The target was 16S rRNA (guanine(966)-N(2))-methyltransferase RsmD from Clostridia.

Target sequence: MPRVISGSLKGFNLQTPPGTDTRPTSDRAKEALFSILGSDIEGASILDLFAGSGQIAIEALSRGAAQAVLCETDRDALKALFFNLKKTRTIDQSRVFTYDAQKLARKLVREERRFDFIYLDPPWRKLTIMLEVISDYLPELLAQNGVIVLESQRKQEIPDKLGADITLARSCTYGATVLSFYYHEKD

Starting minibinder sequence: MKKKANALIDEFLEKVGEQQPEAVLAMMDMFELIKNGTESQMEKQYKKLLRIYKRDMKELEEEQ

Structure prediction before any mutation:
Amino acid sequence: MPRVISGSLKGFNLQTPPGTDTRPTSDRAKEALFSILGSDIEGASILDLFAGSGQIAIEALSRGAAQAVLCETDRDALKALFFNLKKTRTIDQSRVFTYDAQKLARKLVREERRFDFIYLDPPWRKLTIMLEVISDYLPELLAQNGVIVLESQRKQEIPDKLGADITLARSCTYGATVLSFYYHEKD
Amino acid sequence: MKKKANALIDEFLEKVGEQQPEAVLAMMDMFELIKNGTESQMEKQYKKLLRIYKRDMKELEEEQ
Repeated sequence: MPRVISGSLKGFNLQTPPGTDTRPTSDRAKEALFSILGSDIEGASILDLFAGSGQIAIEALSRGAAQAVLCETDRDALKALFFNLKKTRTIDQSRVFTYDAQKLARKLVREERRFDFIYLDPPWRKLTIMLEVISDYLPELLAQNGVIVLESQRKQEIPDKLGADITLARSCTYGATVLSFYYHEKD
Repeated sequence: MKKKANALIDEFLEKVGEQQPEAVLAMMDMFELIKNGTESQMEKQYKKLLRIYKRDMKELEEEQ
């Protein structure tokens, strides 16, 4: 059972959907992620386009992120997400969208919203397709000094770029999980 | 009642899109009653959820 590792919500156990294709991010991978992000998470705006149970966004909020925008369409995942947002009392720091990620990305671009931290954990069997439909929006959604983190499995192919000017800088492997970090190209 | 409640939840999630805190809580209550509730409890919560759905749909339409 995943738990909040650090911050104001440390120790809360989070619900996960039963028997799904989605795996919860391991505590090791989650701890490493937030160690790499460091103090940049404080006051940050978060976008989680494939939120699942919300564990990444809730951890960010626990560590001092200002707010999170969460997208999830799967009914079982949404049951877990809603439960976790209530249990951790983070519902008022969150905007929750239950239609598809491409529609949300398009809406957020029209609103001229930018995010400091964008997390992408699309279903592993649909990773390439899901990235194709959202990648052109990502340059307009990512703050200039922000980071996009893509969660994938070992030996899964990932793109070198997301949209026109967001490029892969590094990947880190934690067991079966790979976290890949993308940034705007520097001028 | 379970069929109607599940259908309303599905429509709510699809059509409203952005879920307000009151809607989140009402859907959570409906999920619990579908699992463990009496027919009377489910009917009462269904009517509450339907009222919130109609309010949120009206607000969405006014913004368009």

All structures and binding outcomes described here were predicted by computation, and none was measured in an experiment.

## Design 1: Lys35Asp

According to the model, mutating binder lysine 35 to aspartate probably enhanced recognition of the target. Lys35, in helix 2, had made no stable contact, whereas Asp35 formed a salt bridge with target Lys79. Placing a negative charge opposite this lysine plausibly accounted for the gain. This design became the incumbent, the best so far and the basis for further mutation.

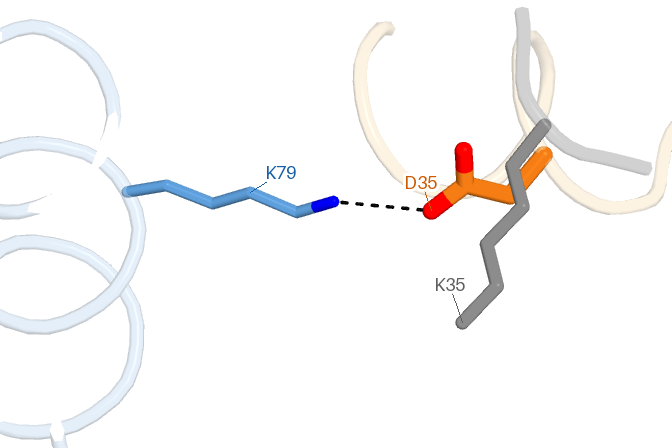
Lysine 35 (gray) to aspartate (orange), with target Lys79 (blue). Each close-up shows one of several predicted models, with close polar atoms joined by dashes; the text follows the consensus of the predictions, so the two can differ.

## Design 2: Asp35Phe

The predicted change in binding for aspartate 35 to phenylalanine was a large decrease. Phenylalanine could not supply the charge that had paired with target Lys79, but the complex was not modelled reliably enough to assign new contacts. Asp35 was retained.

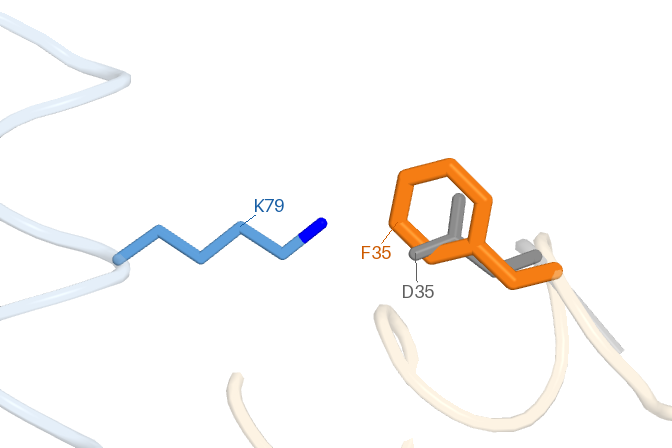
Aspartate 35 to phenylalanine, superposed on the incumbent's pose, with target Lys79.

## Design 3: Gln64Asp

When it came to glutamine 64 to aspartate, predicted binding stayed about where it was. Neither residue, at the binder's C terminus, made a persistent contact with the target, so the added charge apparently had no partner. The mutation was not kept.

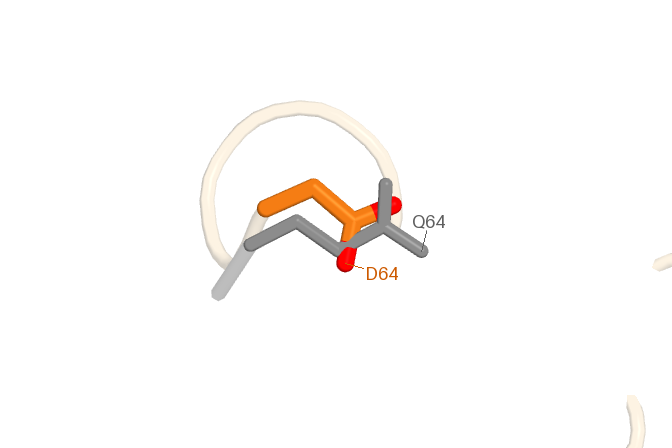
Glutamine 64 to aspartate, with no target residue near enough to show.

## Design 4: Phe31Asp

For the binder carrying phenylalanine 31 to aspartate, computed association was on par with the incumbent. Asp31, in helix 2, still lay against target Lys79 and added a salt bridge with target Arg75, which now packed against binder Leu13 instead of Asn6. However, the bridges from binder Asp29 and Asp35 to target Lys86 and Lys79, respectively, were lost. Gains and losses may have cancelled, and Phe31 was retained.

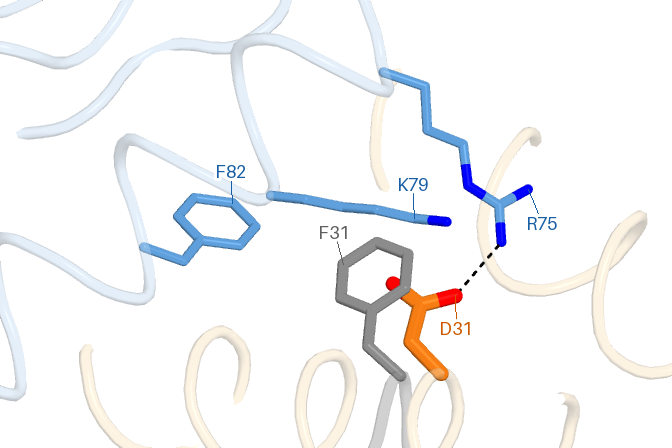
Phenylalanine 31 to aspartate, with target Arg75, Lys79 and Phe82.

## Design 5: Gln19Ser

Against the target, glutamine 19 to serine was predicted to make a far worse binder. Gln19, in the loop between the helices, had paired its backbone with that of target Val96 while hydrogen bonding to and resting against target Thr98. Serine kept only the backbone pairing, probably because it was too short to reach Thr98. Binder Gly17 also lost a backbone hydrogen bond to Thr98, and binder Leu13 and Met27 lost contact with target Phe82. The incumbent stood.

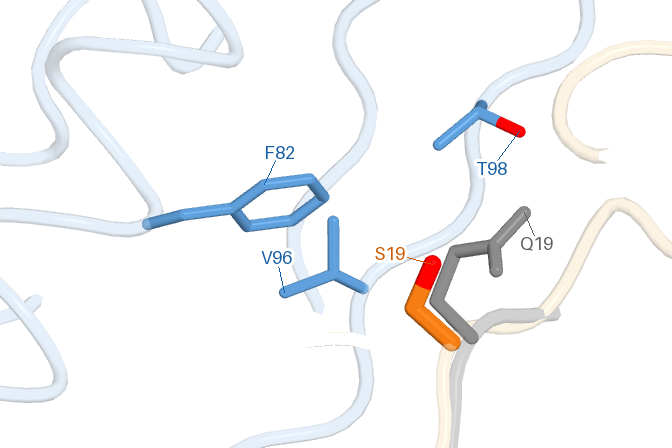
Glutamine 19 to serine, with target Phe82, Val96 and Thr98.

## Design 6: Met27Trp

In the model, methionine 27 to tryptophan probably impaired recognition severely. Both side chains reached target Phe82 from helix 2, but with tryptophan, binder Leu13 no longer touched that ring and binder Asp35 lost its bridge to target Lys79. The bulky indole may have disturbed the seating of both helices. Met27 was retained.

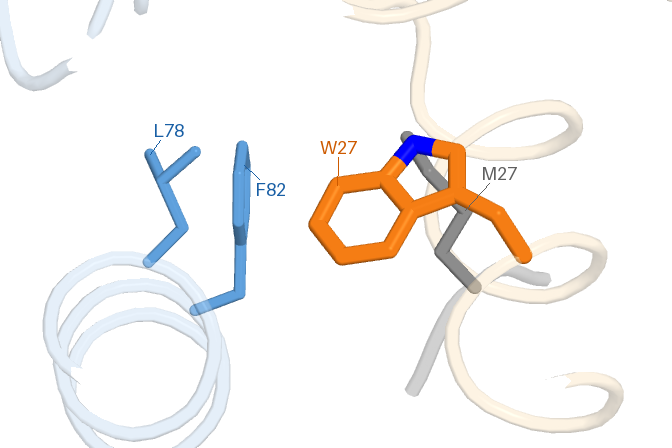
Methionine 27 to tryptophan, with target Leu78 and Phe82.

## Design 7: Gln19Phe

For glutamine 19 to phenylalanine, the computed effect on binding was a decrease. The ring lay against target Phe82 and Thr98, and the backbone pairing with target Val96 survived. As with serine, however, Thr98 lost its hydrogen bond with the glutamine and a backbone hydrogen bond with binder Gly17. Nonpolar packing seemed to compensate only in part, and Gln19 was retained.

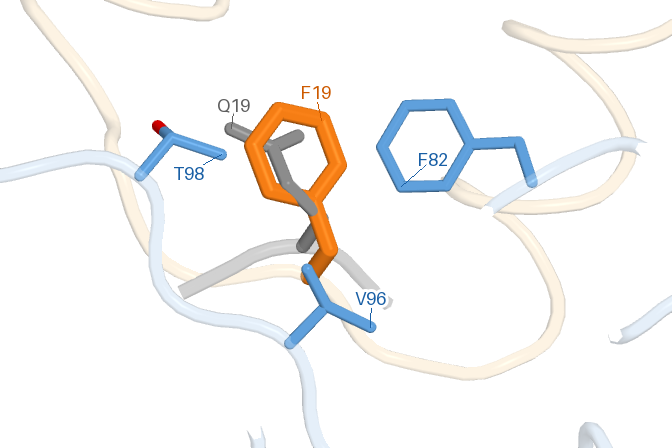
Glutamine 19 to phenylalanine, with target Phe82, Val96 and Thr98.

## Design 8: Ile9Asp

In the case of isoleucine 9 to aspartate, predicted binding became much worse. Ile9, in helix 1, had rested against target Arg75. Although aspartate can pair with arginine, no reliable binding arrangement emerged, so the cause remained uncertain. Lost nonpolar packing or a less stable helix could have contributed. The incumbent was unchanged.

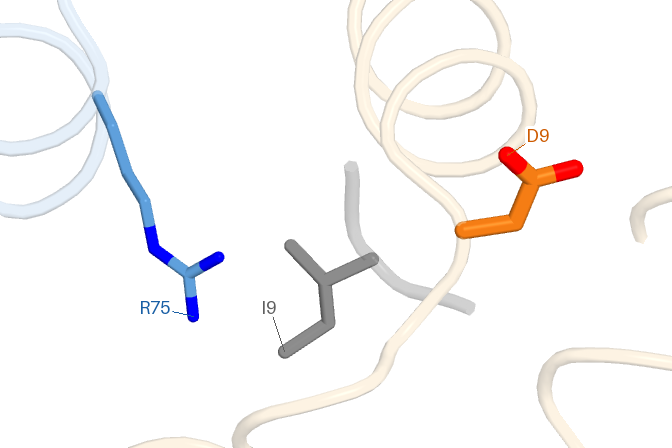
Isoleucine 9 to aspartate, superposed on the incumbent's pose, with target Arg75.

## Design 9: Asp35Leu

With aspartate 35 mutated to leucine, modelled association was strongly disfavored relative to the incumbent. Leu35 formed no lasting contact to replace the salt bridge with target Lys79, and binder Asn6 lost its backbone hydrogen bond to target Arg75. Together with the lysine and phenylalanine variants, this suggested that negative charge mattered at position 35. Asp35 stayed.

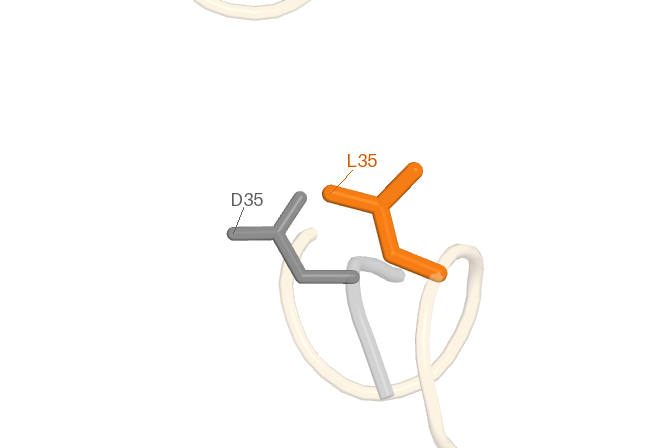
Aspartate 35 to leucine, with the incumbent superposed on the new pose and no target residue near enough to show.

## Design 10: Asn6Ile

Asparagine 6 to isoleucine made for an essentially unchanged binder in the prediction. Asn6, in helix 1, had hydrogen bonded to and packed against target Arg75, whereas isoleucine only grazed it. Those contacts appeared to contribute little, and the mutation was not adopted.

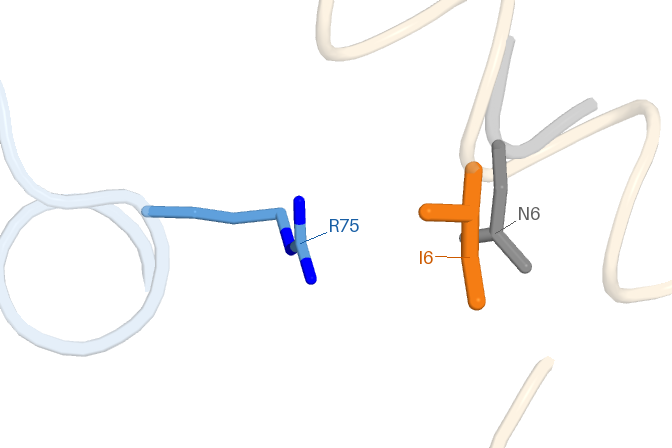
Asparagine 6 to isoleucine, with target Arg75.

## Design 11: Met27Leu

According to the model, methionine 27 to leucine probably left recognition intact. Leucine preserved the contact with target Phe82, which gained binder Phe31 as a neighbor and lost binder Leu13. The bridge from binder Asp29 to target Lys86 also disappeared. In light of the tryptophan result, the site seemed to suit a nonpolar residue of moderate size. Met27 was retained.

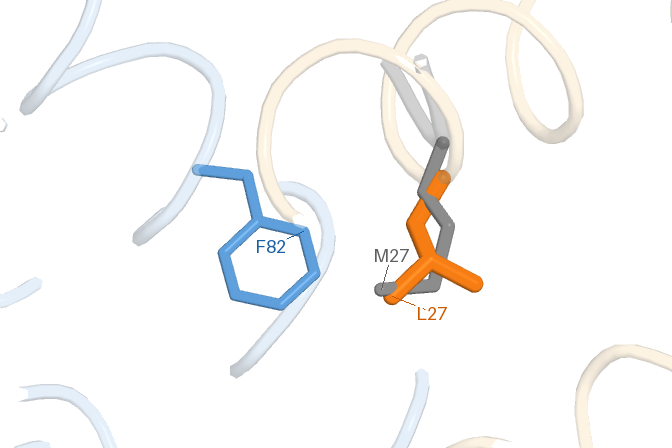
Methionine 27 to leucine, with target Phe82.

## Design 12: Glu18Gln

The predicted change in binding for glutamate 18 to glutamine was negligible. This loop residue lost its salt bridge with target Arg95 but still lay against target Phe97. The charge thus appeared dispensable when the side chain kept its size and polarity. Glu18 was retained.

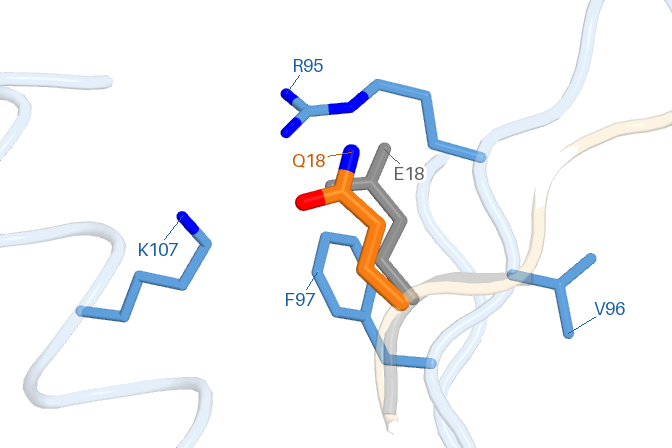
Glutamate 18 to glutamine, with target Arg95, Val96, Phe97 and Lys107.

## Design 13: Gly17Tyr

As for glycine 17 to tyrosine, computed binding remained about the same. Tyr17 kept the loop's backbone pairing with target Thr98 and added packing against target Phe97, Tyr99 and Lys107. A further backbone hydrogen bond to Thr98 now came from binder Val16 instead of residue 17. The contacts did not explain why the extra packing brought no benefit. The incumbent stood.

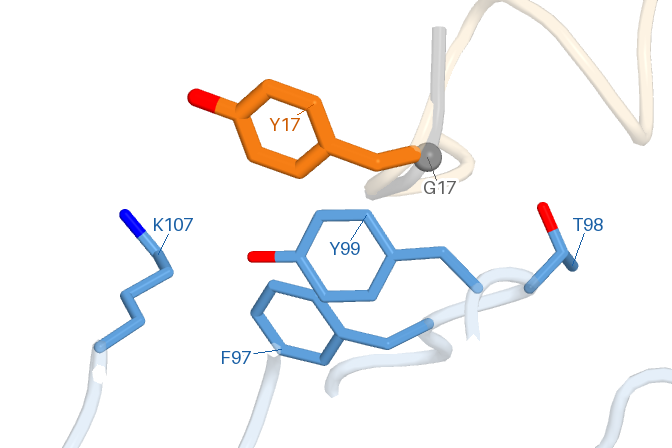
Glycine 17 to tyrosine, with target Phe97, Thr98, Tyr99 and Lys107.

## Design 14: Leu13Tyr

For the binder carrying leucine 13 to tyrosine, predicted association was favored over the incumbent. From helix 1, Tyr13 preserved the packing against target Leu78, Phe82 and Thr98 and the backbone hydrogen bond to Thr98, and it also reached target Arg75. Binder Phe31 gained contact with Phe82. The larger ring may have filled this mostly nonpolar patch better, even though binder Asn6 lost its packing and backbone hydrogen bond with Arg75, and binder Asp29 its bridge to target Lys86. This design, with Tyr13 and Asp35, became the incumbent.

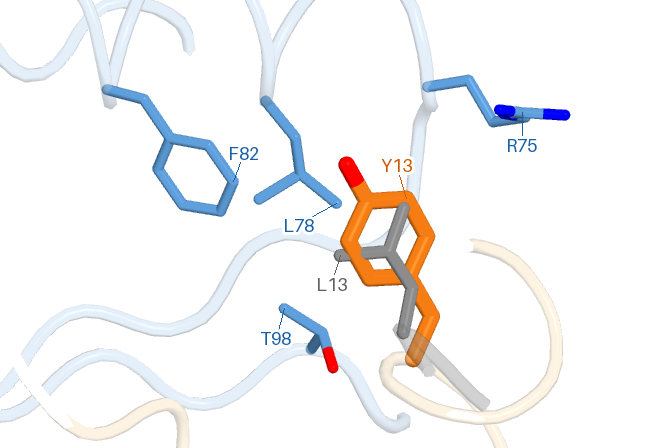
Leucine 13 to tyrosine, with target Arg75, Leu78, Phe82 and Thr98.

## Design 15: Glu18Ala

Against the target, glutamate 18 to alanine gave a much poorer binder in the model. Alanine lost the salt bridge with target Arg95 and still touched target Phe97. The tolerated glutamine had done the same, so the contacts alone did not explain the drop. A longer side chain may have covered Phe97 more fully, although the two mutations were made in different incumbents. Glu18 was retained.

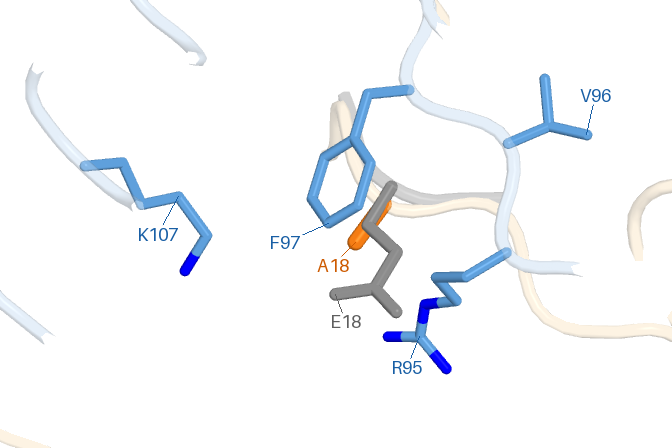
Glutamate 18 to alanine, with target Arg95, Val96, Phe97 and Lys107.

## Design 16: Met28Ala

In the model, methionine 28 to alanine probably improved recognition. Met28, in helix 2, had contacted target Phe82, Phe83 and Lys86, and alanine gave up only Phe83. Binder Asp29 and Glu32 gained salt bridges with Lys86, and binder Val24 gained contact with target Ile91, while binder Phe31 left Phe82. Removing bulk may have let Lys86 reach the acidic residues. The mutation was kept.

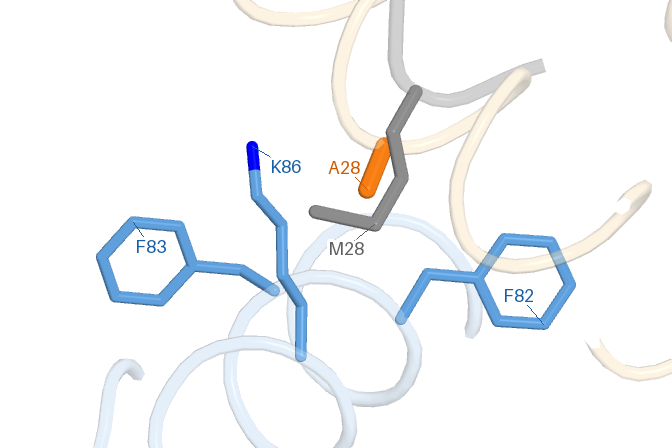
Methionine 28 to alanine, with target Phe82, Phe83 and Lys86.

## Final design and target preferences

The best design combined Tyr13, Ala28 and Asp35. It was predicted to bind far better than the starting sequence, with a confidently modelled interface.

Final sequence: MKKKANALIDEFYEKVGEQQPEAVLAMADMFELIDNGTESQMEKQYKKLLRIYKRDMKELEEEQ

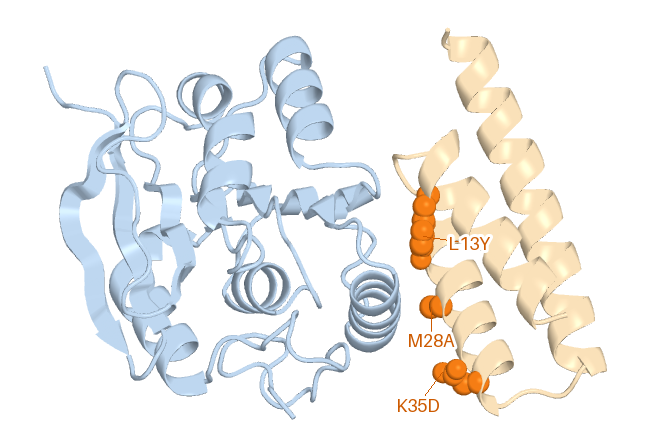
The final complex, with the target in pale blue, the binder in pale orange and the side chains that differ from the start as orange spheres.

The predictions favored a nonpolar center around target Leu78, Phe82 and Ile91, with side chains sized to each site: tyrosine at binder position 13, methionine or leucine at 27, and alanine at 28. Binder Pro21, Val24 and Leu25 completed this surface but were not varied. Around it, acidic binder residues met basic target residues: Asp35 paired with Lys79, Asp10 with Arg75, and Asp29 and Glu32 with Lys86, though only position 35 was tested directly. The binder loop paired its backbone with target Val96 and Thr98, and did best with glutamine at 19 and a long polar residue at 18.

Binder positions 6, 17, 31 and 64 tolerated the mutations tried without predicted benefit. The predictions argued against lysine or hydrophobic residues at 35, tryptophan at 27, aspartate in place of isoleucine at 9, alanine at 18, and replacements at 19 that gave up the hydrogen bond to target Thr98.